A histidine flanked by a phenylalanine and a tryptophan marks the binding site on this target, a cupin type-2 domain-containing protein from Alphaproteobacteria. All structures and binding effects here are predicted by computer rather than measured in a laboratory.

Target sequence: MTPKPVSIADKLSLFAEPWSPKRVGRVDDHDVRLVRLQGEFHWHAHADADEMFLVVGGVLRMHFRERHEDVPQGSFIIVPKGTEHKPEALGGECQVVLFEKSEVVNTGDGVTTARTVADPEYI

Starting 81-residue minibinder: VPEVTLEEIEAAFETLDEEGLERAAEILERILESERPEELLEAFSEAATARGRRGLKSPREYDIFWAFGRLYWRAKQEAKQ

Modelled complex:
């Protein structure tokens, strides 16, 4: 398989729905996902893995219990496992690349396929 | 059509799996048809928050939790119309 660059701008043009992460690549046991965020997501924590939010458009406000951090375009934040957080898109929408652990689903030739409506679509 | 209860909402989040997601979708449709959709949407959001703060324990639970959020976001948009 010959590696090719992935254009984030091209991938963003393929979907418009917020809160619907799309798989755009994979590194070992982590997905590279692209998502549009509008408004606030719910408070949560990941018990087993860190998660990176890389902002490619707009501004992400990441809420923690006692503070928040504003993450502008061109910046990222890594949320450690066990840390409660709530993402918020400032000023309408932000576009974010997520790097987070995913389940490996093998079909015998290493190809991962979507199996449920909750599985993020490869685009 | 029976009124949506807080117990039903909480039960949809008891297991982060496809069955819970299906229940959540049905509950959200009933919420949108109710006399007080905004109040019940807030209750749904509070249940999602409570579940998320307990910790997501696997990549599977991450995916399901994102799907809950997406269903909730869609319902909020529809209620504004």
């Amino acid at each position: 398989m010959t590696p090719k660059p992935v254009s984030i701008a091209d991938k963003l043009s393929l979907f418009a729905e917020p809160w619907s992460p799309k798989r755009v690549g994979r590194v070992d046991d982590h997905d590279v996902r692209l998502v549009r965020l509008q408004g606030e997501f719910h408070w949560h924590a990941h018990a087993d893995a860190d998660e990176m939010f890389l902002v490619v458009g707009g501004v992400l406000r990441m809420h923690f219990r006692e503070r928040h951090e504003d993450v502008p375009q061109g910046s990222f934040i890594i949320v450690p496992k066990g840390t409660e957080h709530k993402p918020e898109a400032l000023g309408g929408e932000c576009q974010v690349v997520l790097f987070e652990k995913s389940e490996v689903v093998n079909t015998g030739d290493g190809v991962t396929t979507a199996r449920t409506v909750a599985d993020p679509e490869y685009i | 059509v029976p009124e949506v209860t807080l117990e039903e909402i909480e039960a949809a989040f008891e297991t982060l799996d496809e069955e819970g997601l299906e229940r959540a979708a049905e509950i959200l449709e009933r919420i949108l048809e109710s006399e007080r959709p905004e109040e019940l949407l807030e209750a749904f959001s509070e249940a999602a928050t409570a579940r998320g703060r307990r910790g997501l324990k696997s990549p599977r639970e991450y995916d399901i939790f994102w799907a809950f959020g997406r269903l909730y976001w869609r319902a909020k948009q529809e209620a504004k119309q």

Each candidate swaps binder residues in the incumbent, the best design so far. Swaps carry forward only when a candidate becomes the incumbent.

## Candidate 1

Binder P59, in helix 4, rests against target K101, S102 and E103. Does P59G make binding stronger or weaker?

Prediction: Weaker. Glycine makes a backbone hydrogen bond to target E103 but loses the packing, and its flexibility may loosen the helix.

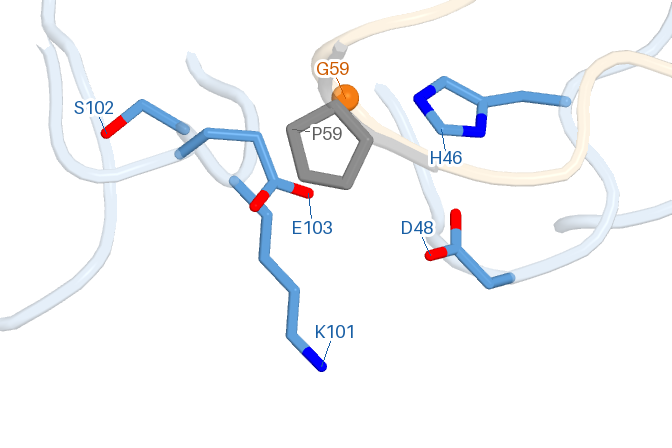
P59G near target K101, S102 and E103, with the old side chain gray, the new orange and target residues blue. Throughout, dashed lines are the polar contacts of just the one model drawn; the discussion ignores those that don't recur across predictions.

## Candidate 2

Besides that proline, helix 4 carries R70, which touches target E17, W19 and S20 and hydrogen-bonds to W19's backbone. What's the verdict on P59A+R70F?

Prediction: Unfavourable, with weaker binding. Alanine misses target K101, phenylalanine packs without the hydrogen bond, and binder R74 loses its salt bridge to target E17. Either swap could be responsible.

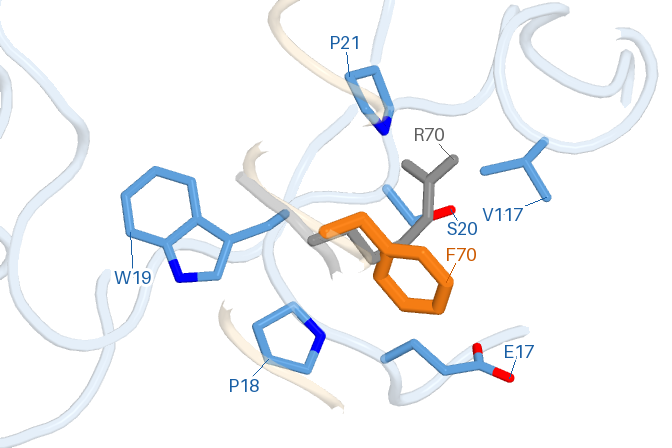
R70F beside target E17, W19 and S20.

## Candidate 3

Binder Y72, in helix 4, leans on target H42. Does Y72D improve on the incumbent?

Prediction: Yes, binding improves, making this the incumbent. Aspartate hydrogen-bonds to H42, while binder S45 stops doing so. A carboxylate may be the better partner for this histidine.

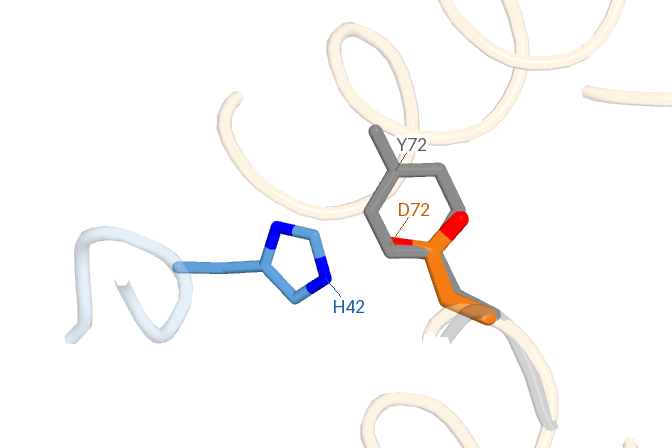
Y72D beside target H42.

## Candidate 4

In the incumbent, helix 4's R60 forms a salt bridge with target D119. Is binding stronger or weaker with R60K?

Prediction: Neither; about equal. Lysine finds no lasting contact, suggesting that the bridge contributes little.

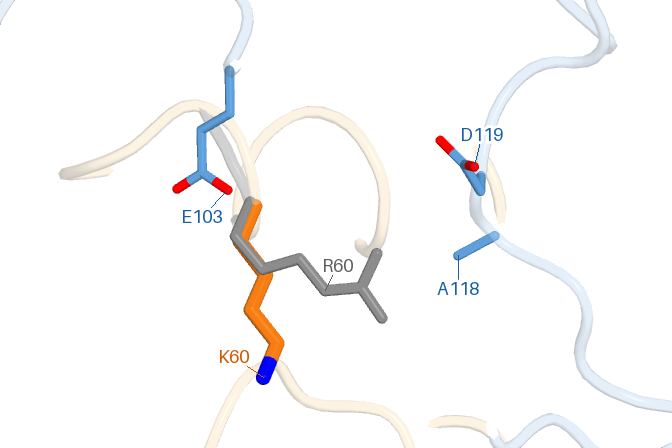
R60K near target E103 and D119.

## Candidate 5

Binder T49, in helix 3, touches target W43. How does T49N fare?

Prediction: Favourably; binding improves, and this becomes the incumbent. Asparagine contacts target H42 and W43 and hydrogen-bonds to W43's backbone, which its longer side chain probably reaches more easily.

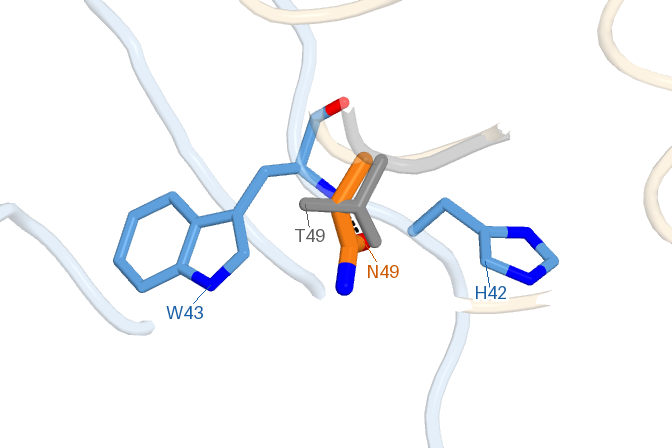
T49N beside target H42 and W43.

## Candidate 6

Binder F65, in helix 4, nestles against target F41, H42 and H44. Does F65R improve binding?

Prediction: No, it declines sharply. Arginine gains a hydrogen bond to target H44 and a salt bridge to E100 but loses H42. These gains probably cannot repay burying a charge among aromatic rings.

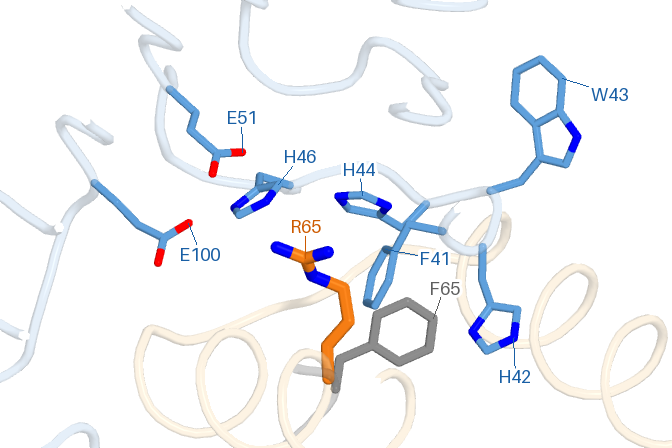
F65R among target F41, H42, H44 and E100.

## Candidate 7

Binder R70 holds the target's W19 loop, and binder D72 hydrogen-bonds to target H42. Stronger or weaker with R70G+D72F?

Prediction: Much weaker. Glycine only grazes W19, and phenylalanine meets H42 without a hydrogen bond. Both losses may matter, as may glycine's poor support for helices.

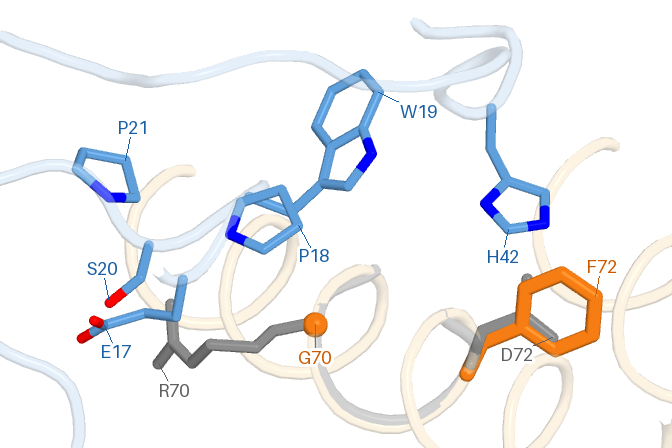
R70G+D72F with target E17, W19, S20 and H42.

## Candidate 8

Binder G52, in helix 3, shares a backbone hydrogen bond with target A45. What's the verdict on G52M?

Prediction: Very unfavourable, with far weaker binding. Methionine touches target H44, but the backbone bond disappears. Its bulk likely holds the chains apart.

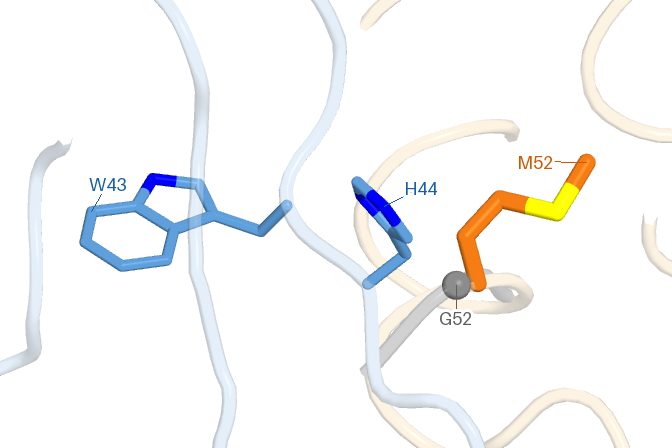
G52M beside target W43 and H44.

## Candidate 9

Binder Y62, in helix 4, contacts target H46 and E100 and hydrogen-bonds to target D48. Does Y62V bind better than the incumbent?

Prediction: No, binding is on a par. Valine keeps only the H46 contact, so tyrosine's extra reach appears dispensable.

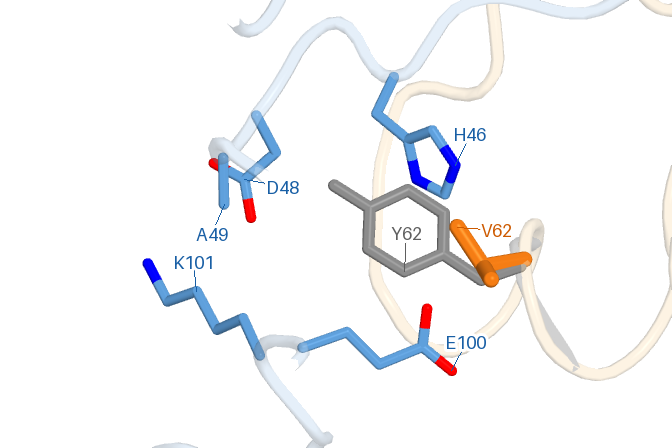
Y62V near target H46, D48 and E100.

## Candidate 10

Helix 2's E18 hydrogen-bonds to target T116, while helix 3's R53 lies against target W43 and forms a salt bridge with E84. Does E18L+R53F strengthen or weaken binding?

Prediction: It weakens it greatly. No reliable bound arrangement emerges, so there are no new contacts to explain the result. Losing either polar interaction could contribute.

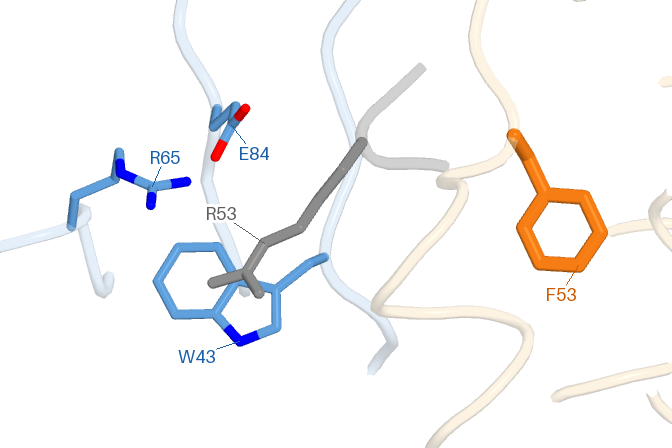
R53F, overlaid on the earlier design's pose, near target W43, R65 and E84.

## Candidate 11

Binder F65 sits against target F41, H42 and H44. What's the call on F65L?

Prediction: Unfavourable; binding weakens. Leucine touches the same residues, so a flat aromatic ring probably fits them better than a branched chain.

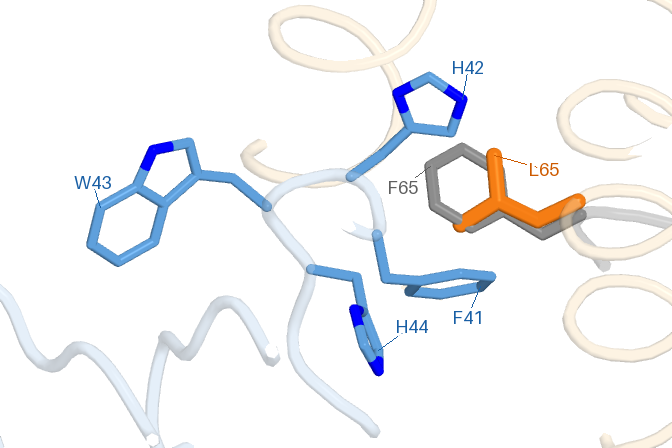
F65L among target F41, H42 and H44.

## Candidate 12

Binder R53 engages target W43 and E84, while helix 4's D63 pairs with target R33 and touches A118 and P120. Does R53V+D63A improve binding?

Prediction: No, it falls steeply. Valine has no stable partner, and alanine touches target V117 and A118. The binder shifts, losing its G52 backbone bond. The lost salt bridges may together hold it in register.

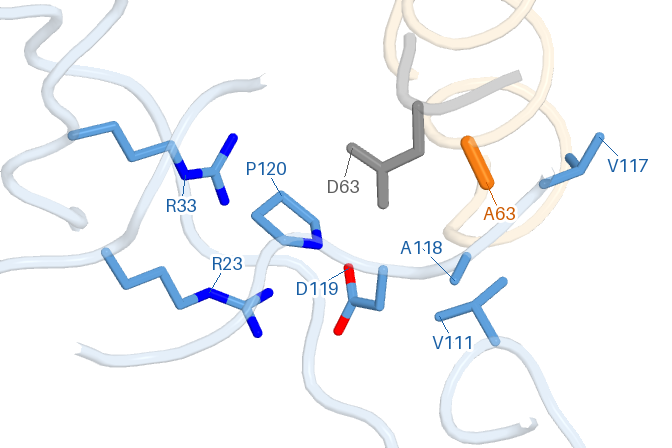
D63A near target R33, V117, A118 and P120.

## Candidate 13

Binder R60 now only brushes target E103 and T116. Stronger or weaker with R60L?

Prediction: Neither; binding is similar. Leucine scarcely reaches E103, again suggesting that this position carries little weight.

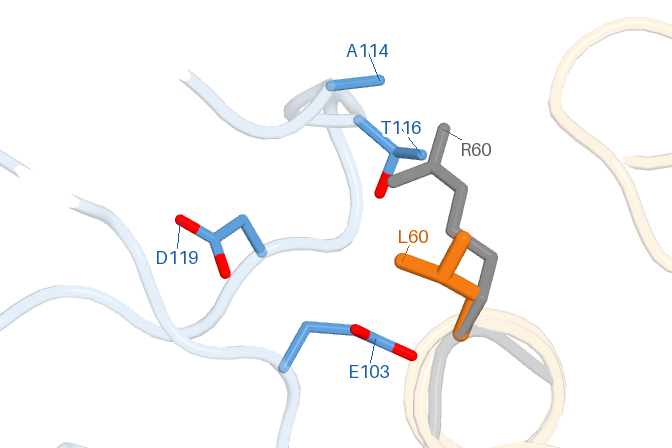
R60L near target E103 and T116.

## Candidate 14

In helix 3, binder A48 touches target H42, and binder N49 bonds to target W43's backbone. What's the verdict on A48H+N49A?

Prediction: Strongly unfavourable for binding. The new histidine hydrogen-bonds to H42, but the new alanine hardly reaches H42 or W43. Losing asparagine's bond is a plausible cause, though neither swap is tested alone.

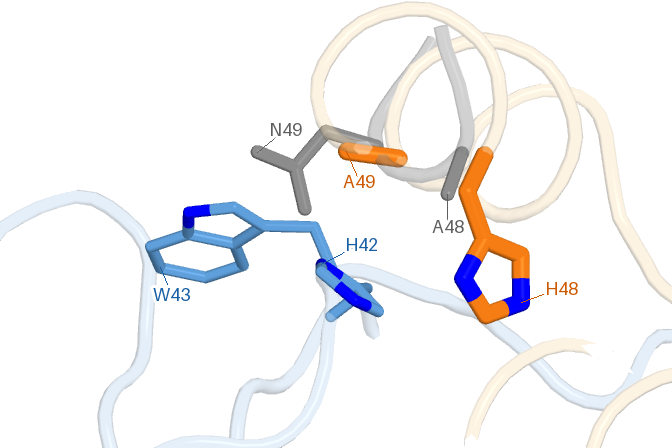
A48H+N49A beside target H42 and W43.

## Candidate 15

Binder A48 meets target H42, and binder Y62 meets target H46, D48 and E100. Does A48M+Y62V beat the incumbent?

Prediction: No, binding stays about level. Methionine keeps the H42 contact and valine keeps H46, suggesting that both positions tolerate a change in size.

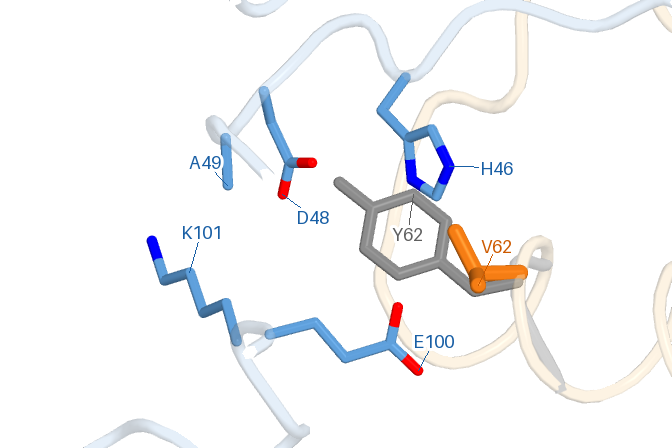
Y62V beside target H46, D48 and E100.

## Candidate 16

Binder F65 contacts target F41, H42 and H44, while its neighbour W66 covers target W19, P21, V35, L37, F41 and L98. Is binding stronger or weaker with F65M+W66Y?

Prediction: Far weaker. Methionine only skims F41 and H42, and tyrosine misses V35 and L37. Loss of the ring at binder position 65 fits the earlier declines, but either swap may contribute.

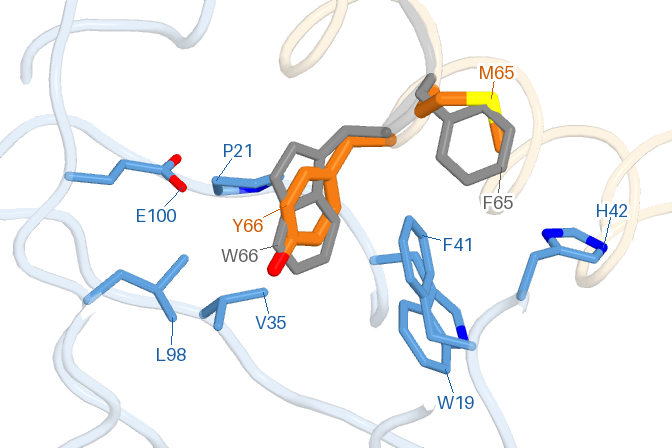
F65M+W66Y among target W19, P21, F41 and H42.

## Candidate 17

Binder A67, in helix 4, lightly touches target A118. How does A67V fare?

Prediction: Neutral; binding is essentially unchanged. Valine rests more fully on A118, apparently too small a gain to matter.

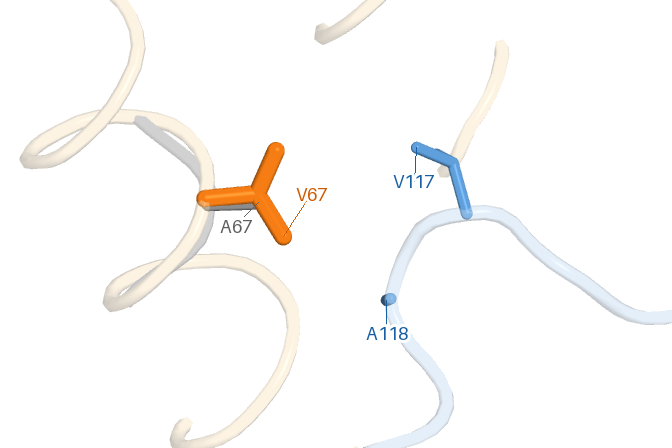
A67V beside target V117 and A118.

## Candidate 18

Helix 3's S45 just grazes target H42, while binder W66 covers the hydrophobic patch around target W19 and F41. Does S45D+W66M improve binding?

Prediction: Yes, and this becomes the incumbent. Aspartate packs against H42 and takes over the hydrogen bond from binder D72. Methionine retains target W19, P21 and F41 but loses V35, L37 and L98. The gain could come from the new carboxylate, methionine's flexible fit or both.

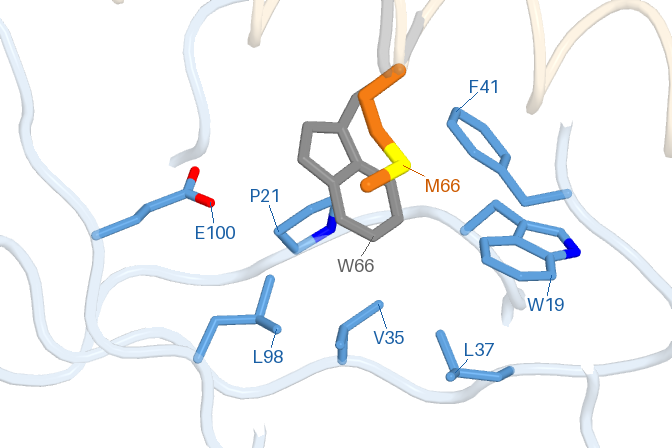
W66M among target W19, P21, V35, L37, F41 and L98.

## What the target wants

The best design overall carries S45D+T49N+W66M+Y72D. It is predicted to bind far better than the start, with a confidently modelled interface.

Final sequence: VPEVTLEEIEAAFETLDEEGLERAAEILERILESERPEELLEAFDEAANARGRRGLKSPREYDIFMAFGRLDWRAKQEAKQ

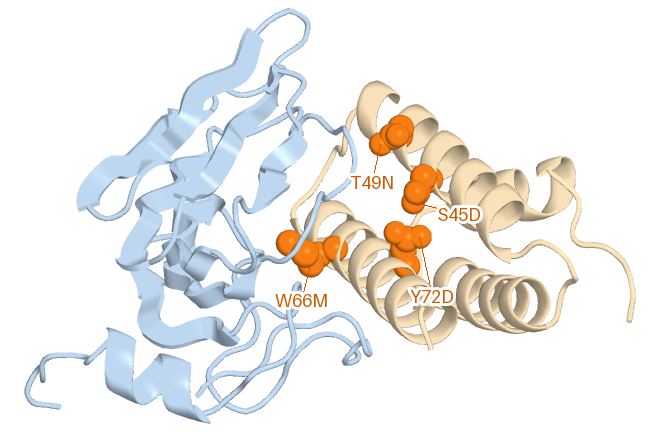
The final complex, with the target pale blue, the binder pale orange and side chains changed from the start as orange spheres.

The predictions favour short polar partners for target H42 and W43: asparagine at binder position 49 and aspartate at 72, perhaps also at 45. They favour phenylalanine at 65 against the target's aromatic rings, glycine at 52 where the backbones meet, and proline at 59. Methionine serves at 66, at least alongside binder D45.

Combined swaps suggest keeping the binder's charged E18, R53, D63 and R70, although their individual contributions remain unresolved. Binder positions 60, 62 and 67 tolerate the swaps tried, and 48 appears to accept methionine.

The predictions discourage bulk at 52, replacing the ring at 65, and trading the hydrogen bonds to the target's backbone for side-chain packing alone.